The target was a rubrerythrin diiron-binding domain-containing protein from Eubacteriales: MGSATLESIIKIAISIEEKGSKFYALMATRSVNDKIKSIFERLSREELEHKAAFEKLLRYEIENSNEGNITEKEAKLLDSFVKTGVFHQMKTVEDSPVEGPMEALALGILAEKDAILLYQGIYNQASSQVVKDMMSRLLEEEKMHLVELRESMEDMER

The starting design was a 63-residue minibinder: MTEEEYFELYEEFKKFAIKYAKENGYISPDIDDNDDIDPTSLLILYFEILATGLIPDFFDSLN

This is the structural model for those sequences.
Amino acid sequence: MGSATLESIIKIAISIEEKGSKFYALMATRSVNDKIKSIFERLSREELEHKAAFEKLLRYEIENSNEGNITEKEAKLLDSFVKTGVFHQMKTVEDSPVEGPMEALALGILAEKDAILLYQGIYNQASSQVVKDMMSRLLEEEKMHLVELRESMEDMER
Amino acid sequence: MTEEEYFELYEEFKKFAIKYAKENGYISPDIDDNDDIDPTSLLILYFEILATGLIPDFFDSLN
């Protein structure tokens, strides 16, 4: 059974959502454009909602999983993806303190693309309809985030 | 495990995944196994390697 593998991947998603929420919150603080600020504030909140959804899903998987199906080595490999932090390319603001709104939007677009790819992987890996339904909703939301960020970028280019 | 040990395990898997990608035609065979690959592409390769049953082969390669 892949329950312990899926549990580890859900932990990766929780980390990504937390970092994304912090990134958008910070970009909102730095935005002087009210429209851009409002978008970043909403995306930050929605990323926290996604984190909470994954936390519920993690509890569901822990309570409903057979803990004996993943090897310790496999669990450690998945933990390495989380522990190294290499999935999140967004640095602290100190690494990019002078980003304008176009650069903030571009970084958001990259983060949303990464999330979409990860969540598609979770969907493909899942055998539980509970997990598949959750991932379908989160995928739709992340795709809408991507669309909004691209539209905001295009609006600024006018 | 320490952060250093996790980083080493991650780097070893990256080499294995790049070799897998070369063997399956996803990237040029001329790319060095020690080269870099973006984290998102690596996770996609992880899912594919898992689905094909090659995770045990990765661990065997560490010995």
């Amino acid at each position: 059974m892949g329950s312990a593998t899926l549990e580890s991947i859900i932990k990766i998603a929780i980390s990504i959502e937390e970092k994304g929420s912090k990134f958008y919150a910070l970009m909102a603080t730095r935005s002087v454009n009210d429209k851009i600020k409002s978008i970043f504030e909403r995306l930050s909140r929605e990323e926290l909602e996604h984190k909470a959804a994954f936390e519920k899903l993690l509890r569901y998987e822990i309570e409903n999983s057979n803990e004996g199906n993943i090897t310790e080595k496999e669990a450690k490999l998945l933990d390495s993806f989380v522990k190294t932090g290499v999935f999140h390319q967004m640095k602290t603001v100190e690494d990019s303190p002078v980003e304008g709104p176009m650069e903030a939007l571009a970084l958001g677009i990259l983060a949303e693309k990464d999330a979409i790819l990860l969540y598609q992987g979770i969907y493909n890996q899942a055998s539980s309809q509970v997990v598949k339904d959750m991932m379908s909703r989160l995928l739709e939301e992340e795709k809408m985030h991507l669309v909004e960020l691209r539209e905001s970028m295009e609006d600024m280019e006018r | 495990m320490t952060e250093e040990e996790y980083f080493e395990l991650y780097e070893e898997f990256k080499k294995f995944a790049i070799k897998y990608a070369k063997e399956n035609g996803y990237i040029s065979p001329d790319i060095d196994d020690n080269d870099d690959i973006d984290p998102t592409s690596l996770l996609i390769l992880y899912f594919e390697i898992l689905a094909t049953g090659l995770i045990p082969d990765f661990f065997d390669s560490l010995n």

The site was a mostly helical patch of the target, with hydrophobic Leu77, Leu78 and Phe81 at its centre. Lys73, Glu74 and Lys76 lay to one side, and Ile9, Asp114, Leu117, Leu118 and Gln125 extended the surface. All three binder helices reached it. Every structure and binding outcome here came from computation, not from experiment.

Each mutant carried changes to the binder and was compared with the baseline, the best design up to that point.

## Mutant 1: position 47

Due to p.Phe47Ala, the predicted interaction was undermined. Phe47, in helix 2, had rested against the target's Ile9, Gly121 and Gln125. The mutant could not be placed with confidence, perhaps because a methyl group left that space unfilled.

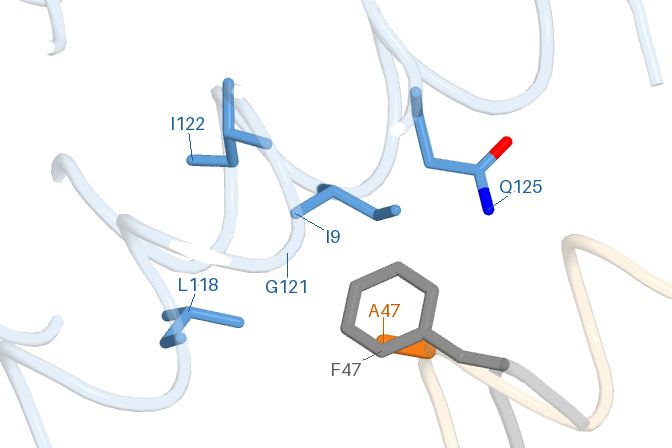
p.Phe47Ala near target Ile9, Gly121 and Gln125, with the old side chain gray, the new one orange and target residues blue. Throughout, dashed lines are the polar contacts of just the one model drawn; a bond that most other predictions lack is treated as absent in the text.

## Mutant 2: position 59

The p.Phe59Ile mutant was predicted to be neither stronger nor weaker than the baseline. In helix 3, Phe59 had touched target Lys73, Glu74 and Leu77. Isoleucine kept only Lys73, while binder Leu50 picked up target Thr5. The ring seemed dispensable, and the baseline stood.

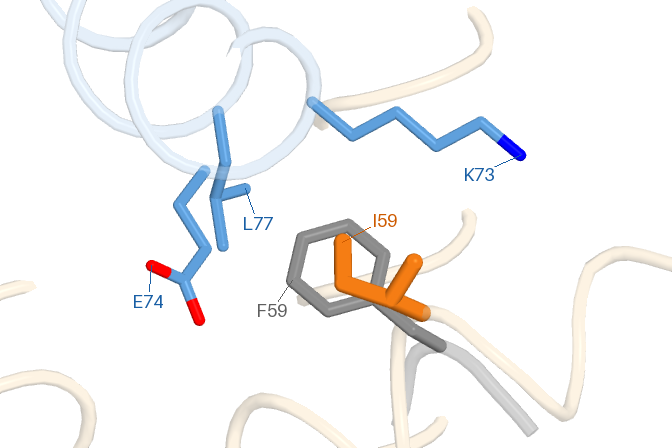
p.Phe59Ile beside target Lys73, Glu74 and Leu77.

## Mutant 3: positions 10, 13 and 55

With p.Tyr10Ser + p.Phe13Ile + p.Ile55Val, predicted binding went down sharply. In helix 1, Tyr10 had covered target Ser80, Phe81, Thr84 and Val86, and Phe13 had met Leu77 and Phe81. Ile55, in helix 3, had touched target Glu74. No reliable pose emerged. Shrinking all three probably removed too much packing, though no single change could be blamed.

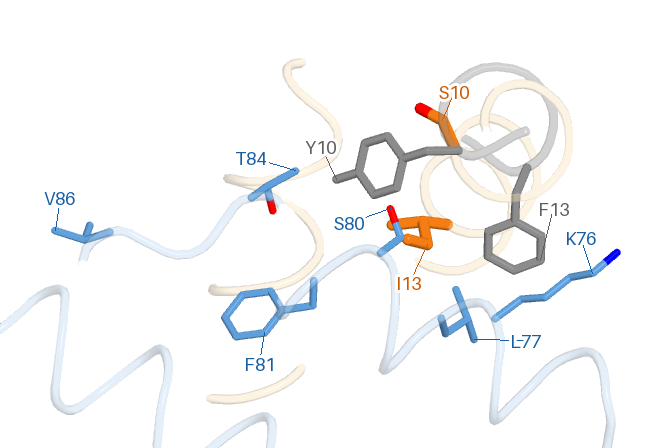
p.Tyr10Ser + p.Phe13Ile facing target Leu77, Ser80, Phe81, Thr84 and Val86.

## Mutant 4: positions 13, 42 and 43

The p.Phe13Tyr + p.Leu42Ala + p.Leu43Phe mutant was modelled as binding far less tightly than the baseline. Phe13 and the two helix 2 leucines had all converged on target Phe81, with Leu43 also reaching Leu118. The placement became uncertain. An added hydroxyl, a cavity or a bulky ring could each have upset this nonpolar cluster.

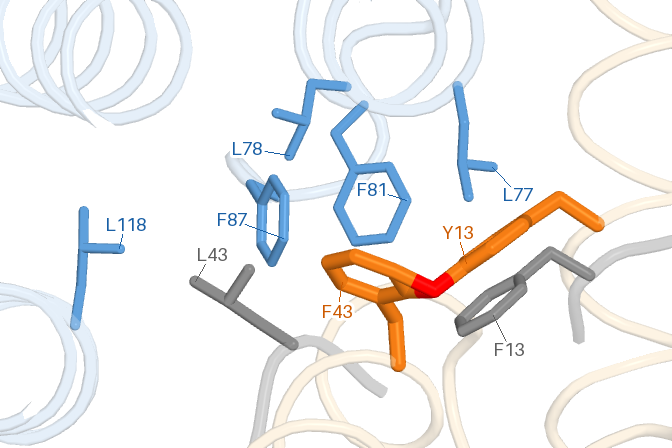
p.Phe13Tyr + p.Leu43Phe overlaid on the baseline pose, near target Leu77, Phe81 and Leu118.

## Mutant 5: positions 13, 42 and 55

With p.Phe13Tyr + p.Leu42Tyr + p.Ile55Lys, the computed interaction was severely undermined. Two hydroxyls arrived where nonpolar side chains had met target Phe81, and a charge replaced the isoleucine beside target Glu74. No dependable complex formed. Burying polar groups may have been costly, but the changes were not tested separately.

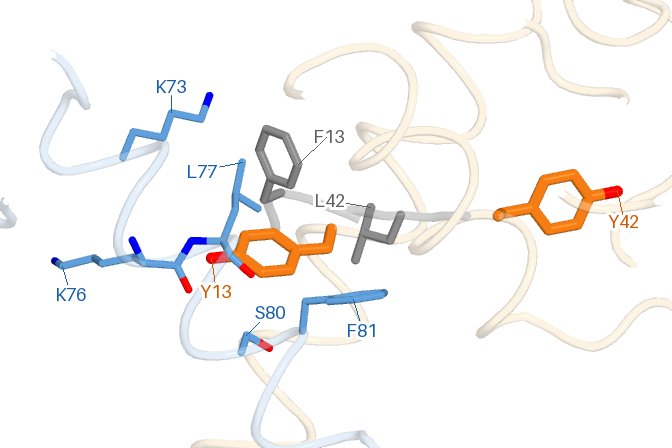
p.Phe13Tyr + p.Leu42Tyr around target Leu77 and Phe81.

## Mutant 6: position 59

The p.Phe59Tyr mutant was expected to bind about as well as the baseline. Tyrosine hydrogen-bonded to the backbone of target Lys73 but gave up Glu74 and Leu77. Elsewhere, binder Tyr46 gained a hydrogen bond to the backbone of target Glu74, while binder Ile44 lost target Leu117, among other shifts. Gains and losses apparently cancelled, and Phe59 stayed.

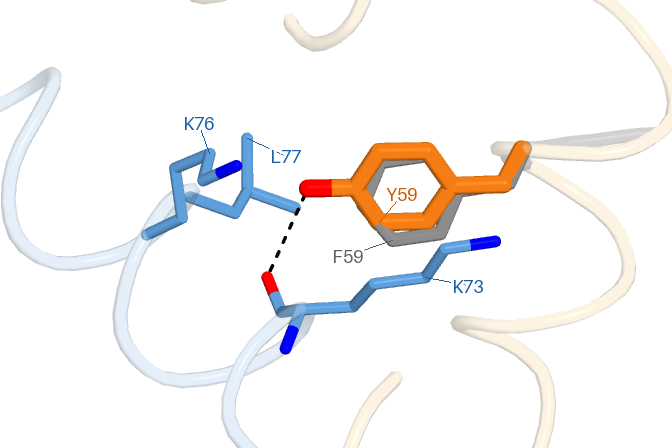
p.Phe59Tyr near target Lys73 and Leu77, with the old binder laid onto the new pose.

## Mutant 7: position 1

After p.Met1Ile, predicted binding stayed put. Either side chain at the binder's N-terminus leaned on target Lys76, suggesting an undemanding position. Distant contacts with target Leu117 and Gly121 slipped away, and the change was not kept.

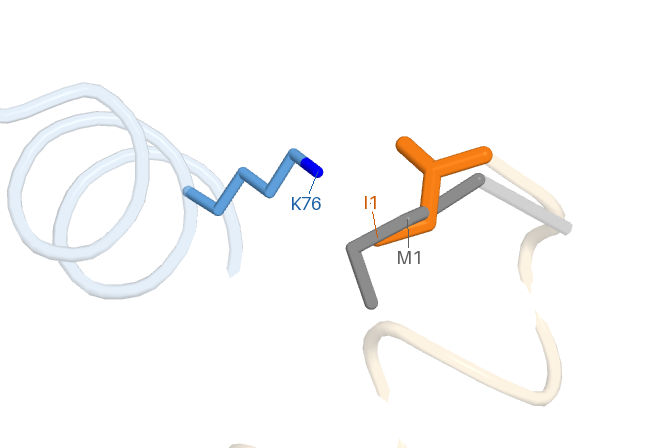
p.Met1Ile next to target Lys76, with the old binder laid onto the new pose.

## Mutant 8: positions 40, 47 and 50

The p.Thr40Val + p.Phe47Met + p.Leu50Lys mutant was predicted to bind more tightly, and it became the baseline. All three changes lay in helix 2. Valine gave up threonine's hydrogen bond to target Asp114, but still touched that residue and added Phe87, Leu117 and Leu118. Methionine retained target Ile9 and Gln125, losing Gly121.

Leu50 had only grazed target Gln125, whereas lysine formed a salt bridge with Glu74. Binder Tyr46 also hydrogen-bonded to that glutamate, although binder Ile44 lost target Leu117. Wider nonpolar packing and charge pairing were both plausible contributors, so the credit belonged to the set.

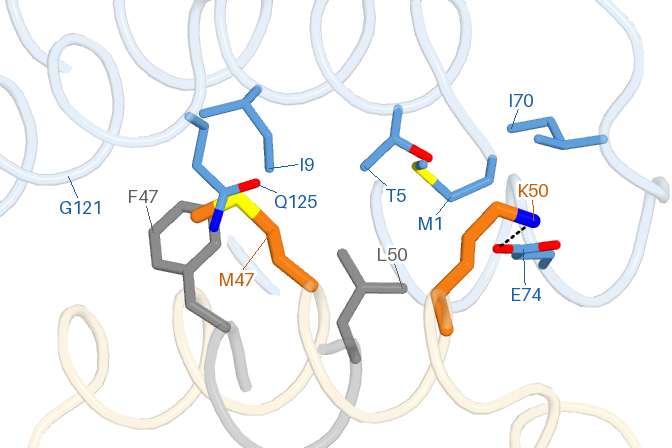
p.Phe47Met + p.Leu50Lys among target Ile9, Glu74 and Gln125.

## Mutant 9: position 48

With p.Glu48Gln, the modelled interaction was essentially undisturbed. This helix 2 glutamate had no consistent partner, and glutamine merely brushed target Gln125. The charge seemed to matter little here, and the baseline remained.

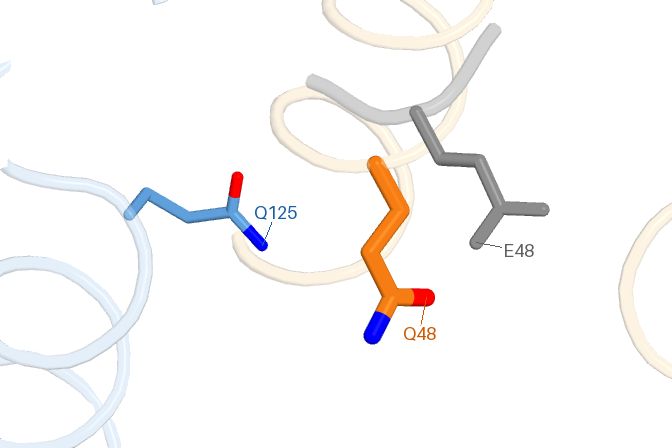
p.Glu48Gln near target Gln125.

## Mutant 10: positions 13, 43 and 46

The p.Phe13Leu + p.Leu43Trp + p.Tyr46Leu mutant was computed to be much the weaker binder, with no trustworthy pose. In the baseline, Phe13 touched target Leu77, Leu43 sat among target Ile9, Ile12 and Phe81, and Tyr46 lay on target Glu74, Leu77 and Leu78. Leucine could not supply Tyr46's hydrogen bond to Glu74, and tryptophan may have been too large, but their effects could not be separated.

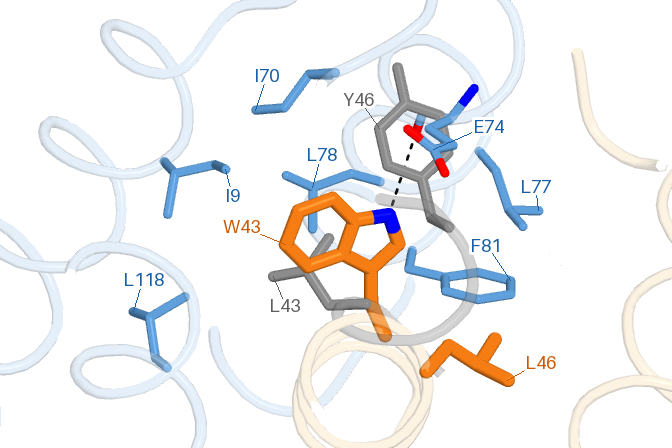
p.Leu43Trp + p.Tyr46Leu against target Ile9, Glu74, Leu77, Leu78 and Phe81.

## Mutant 11: position 42

On p.Leu42Val, expected binding held level. Valine still reached target Phe81 from helix 2, although binder Tyr10 lost target Ser80. A somewhat smaller hydrophobic residue seemed sufficient, but it did not replace Leu42.

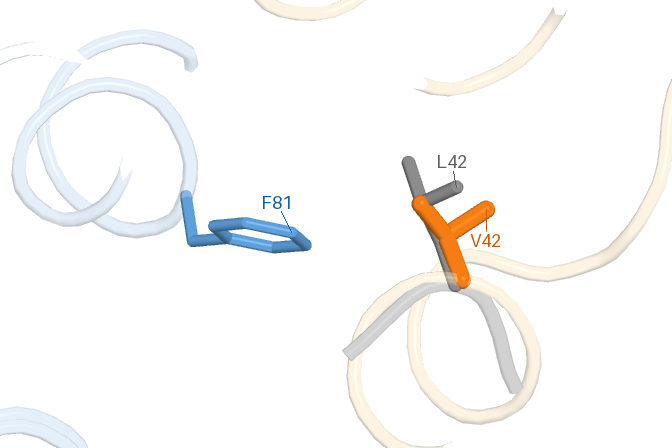
p.Leu42Val against target Phe81.

## Mutant 12: position 44

The p.Ile44Val mutant bound more tightly in the prediction and was carried forward. Ile44, in helix 2, no longer had a steady contact, whereas valine settled against target Leu117. Binder Met47 also gained target Ile122. The shorter side chain may have let the helix seat better, even though binder Asp38 now approached the like-charged target Asp114.

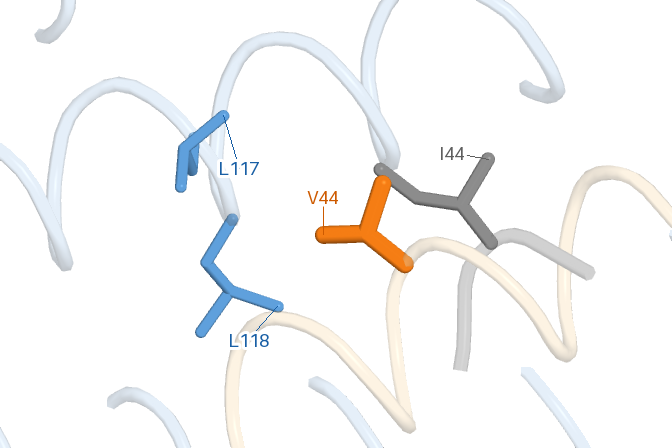
p.Ile44Val beside target Leu117 and Leu118.

## Mutant 13: position 41

Due to p.Ser41Ala, the predicted interaction was reinforced, and this mutant became the baseline. Both serine and alanine only skimmed target Leu117, so the contacts did not explain the gain. Alanine's greater helix propensity might have steadied helix 2.

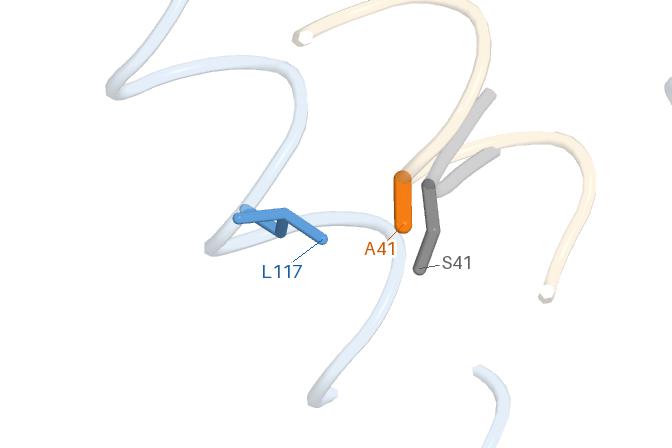
p.Ser41Ala near target Leu117.

## Mutant 14: position 43

The p.Leu43Phe mutant was predicted to be far weaker than the baseline. Phenylalanine kept leucine's contacts with target Ile9, Ile12 and Phe81, and even added Leu78 and Leu118. Contacts alone therefore could not account for the loss. The rigid ring may have crowded a pocket that leucine already fitted.

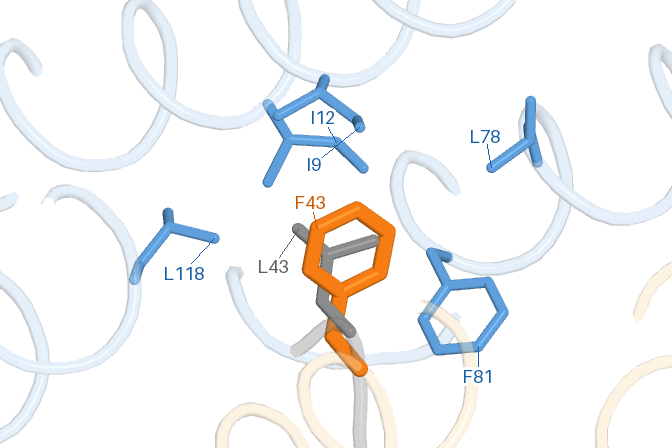
p.Leu43Phe among target Ile9, Ile12, Leu78, Phe81 and Leu118.

## Mutant 15: position 50

With p.Lys50Arg, computed binding stayed about where it was. Arginine preserved the salt bridge to target Glu74 and the packing against Thr5, adding a hydrogen bond to that threonine. Either long, positive side chain appeared to serve, and lysine was retained.

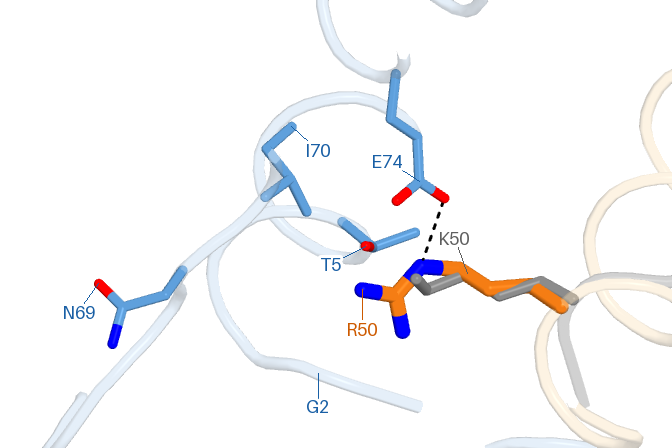
p.Lys50Arg near target Thr5 and Glu74.

## Mutant 16: position 58

The p.Phe58His mutant was modelled as binding much less tightly, and its position on the target was unresolved. Phe58, in helix 3, had lain against target Leu77. A smaller, more polar ring probably suited that leucine poorly, and may also have disturbed the binder's own packing.

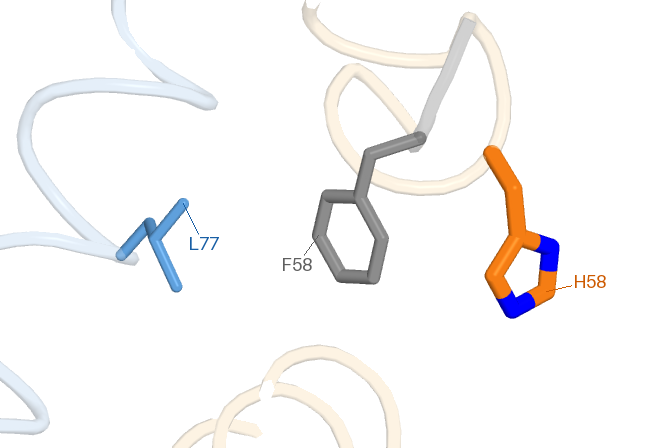
p.Phe58His overlaid on the baseline pose, beside target Leu77.

## Mutant 17: position 43

Due to p.Leu43Gln, the expected interaction was badly undermined, and no convincing pose was found. Glutamine is close to leucine in size, but target Ile9, Ile12 and Phe81 offered its amide no side-chain hydrogen bonds. Taken with the phenylalanine result, this suggested that both shape and hydrophobicity mattered here.

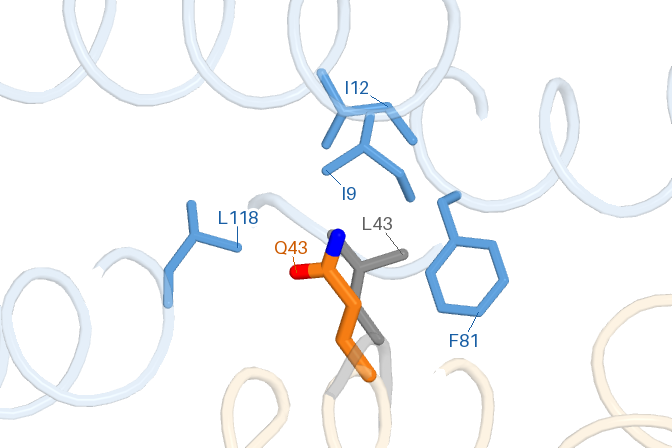
p.Leu43Gln overlaid on the baseline pose, near target Ile9, Ile12 and Phe81.

## Mutant 18: position 42

The p.Leu42Val change, now made on the newer baseline, left predicted binding neither stronger nor weaker. As before, valine kept target Phe81, while binder Tyr10 lost target Ser80. Leu42 stayed in place.

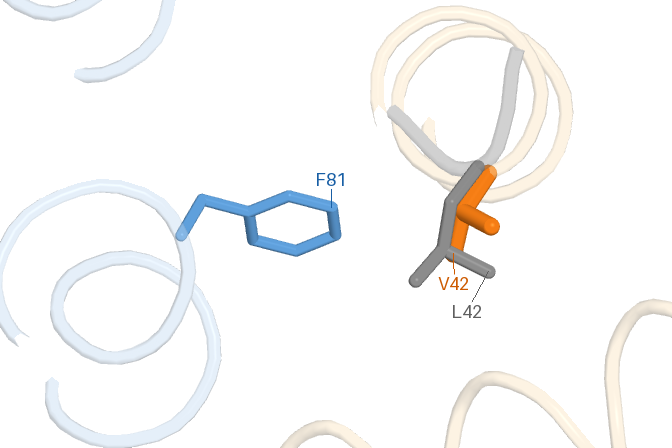
p.Leu42Val alongside target Phe81.

## The resulting design

The best design overall was mutant 13: MTEEEYFELYEEFKKFAIKYAKENGYISPDIDDNDDIDPVALLVLYMEIKATGLIPDFFDSLN

It carried p.Thr40Val + p.Ser41Ala + p.Ile44Val + p.Phe47Met + p.Leu50Lys, all in helix 2. It was predicted to bind far better than the starting design, with a confidently modelled interface.

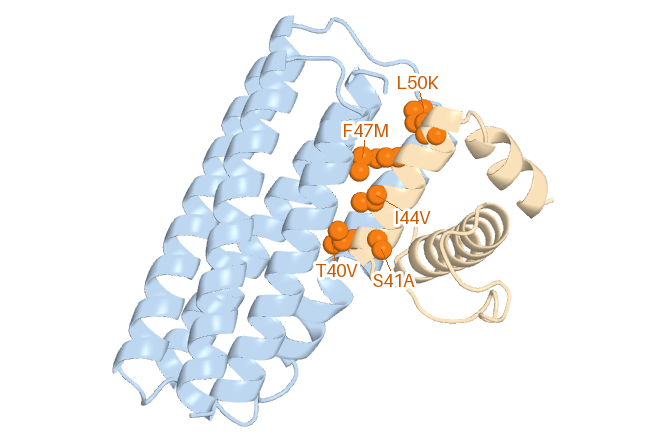
The whole final complex, with the target pale blue, the binder pale orange and the side chains that differ from the start as orange spheres.

## What the target wanted

The predictions favored a closely fitted hydrophobic centre. Binder Leu43 suited the pocket at target Ile9, Ile12 and Phe81, and binder Phe58 suited target Leu77. Binder Tyr10, Phe13 and Tyr46 also covered the centre, though they were only ever changed in combinations. Position 42 accepted leucine or valine.

Along helix 2, the predictions favored valines at 40 and 44 against target Leu117, alanine at 41, and a sizeable nonpolar residue such as methionine at 47. Lysine or arginine at 50 paired with target Glu74, which also accepted Tyr46's hydrogen bond. The residues at 40, 47 and 50 were supported as a group, while positions 1, 48 and 59 tolerated the alternatives tried.

The predictions argued against a ring or an amide at 43, histidine at 58, alanine at 47, and reshaping several central residues at once. Extra contacts counted for little unless the side chain also suited its surroundings.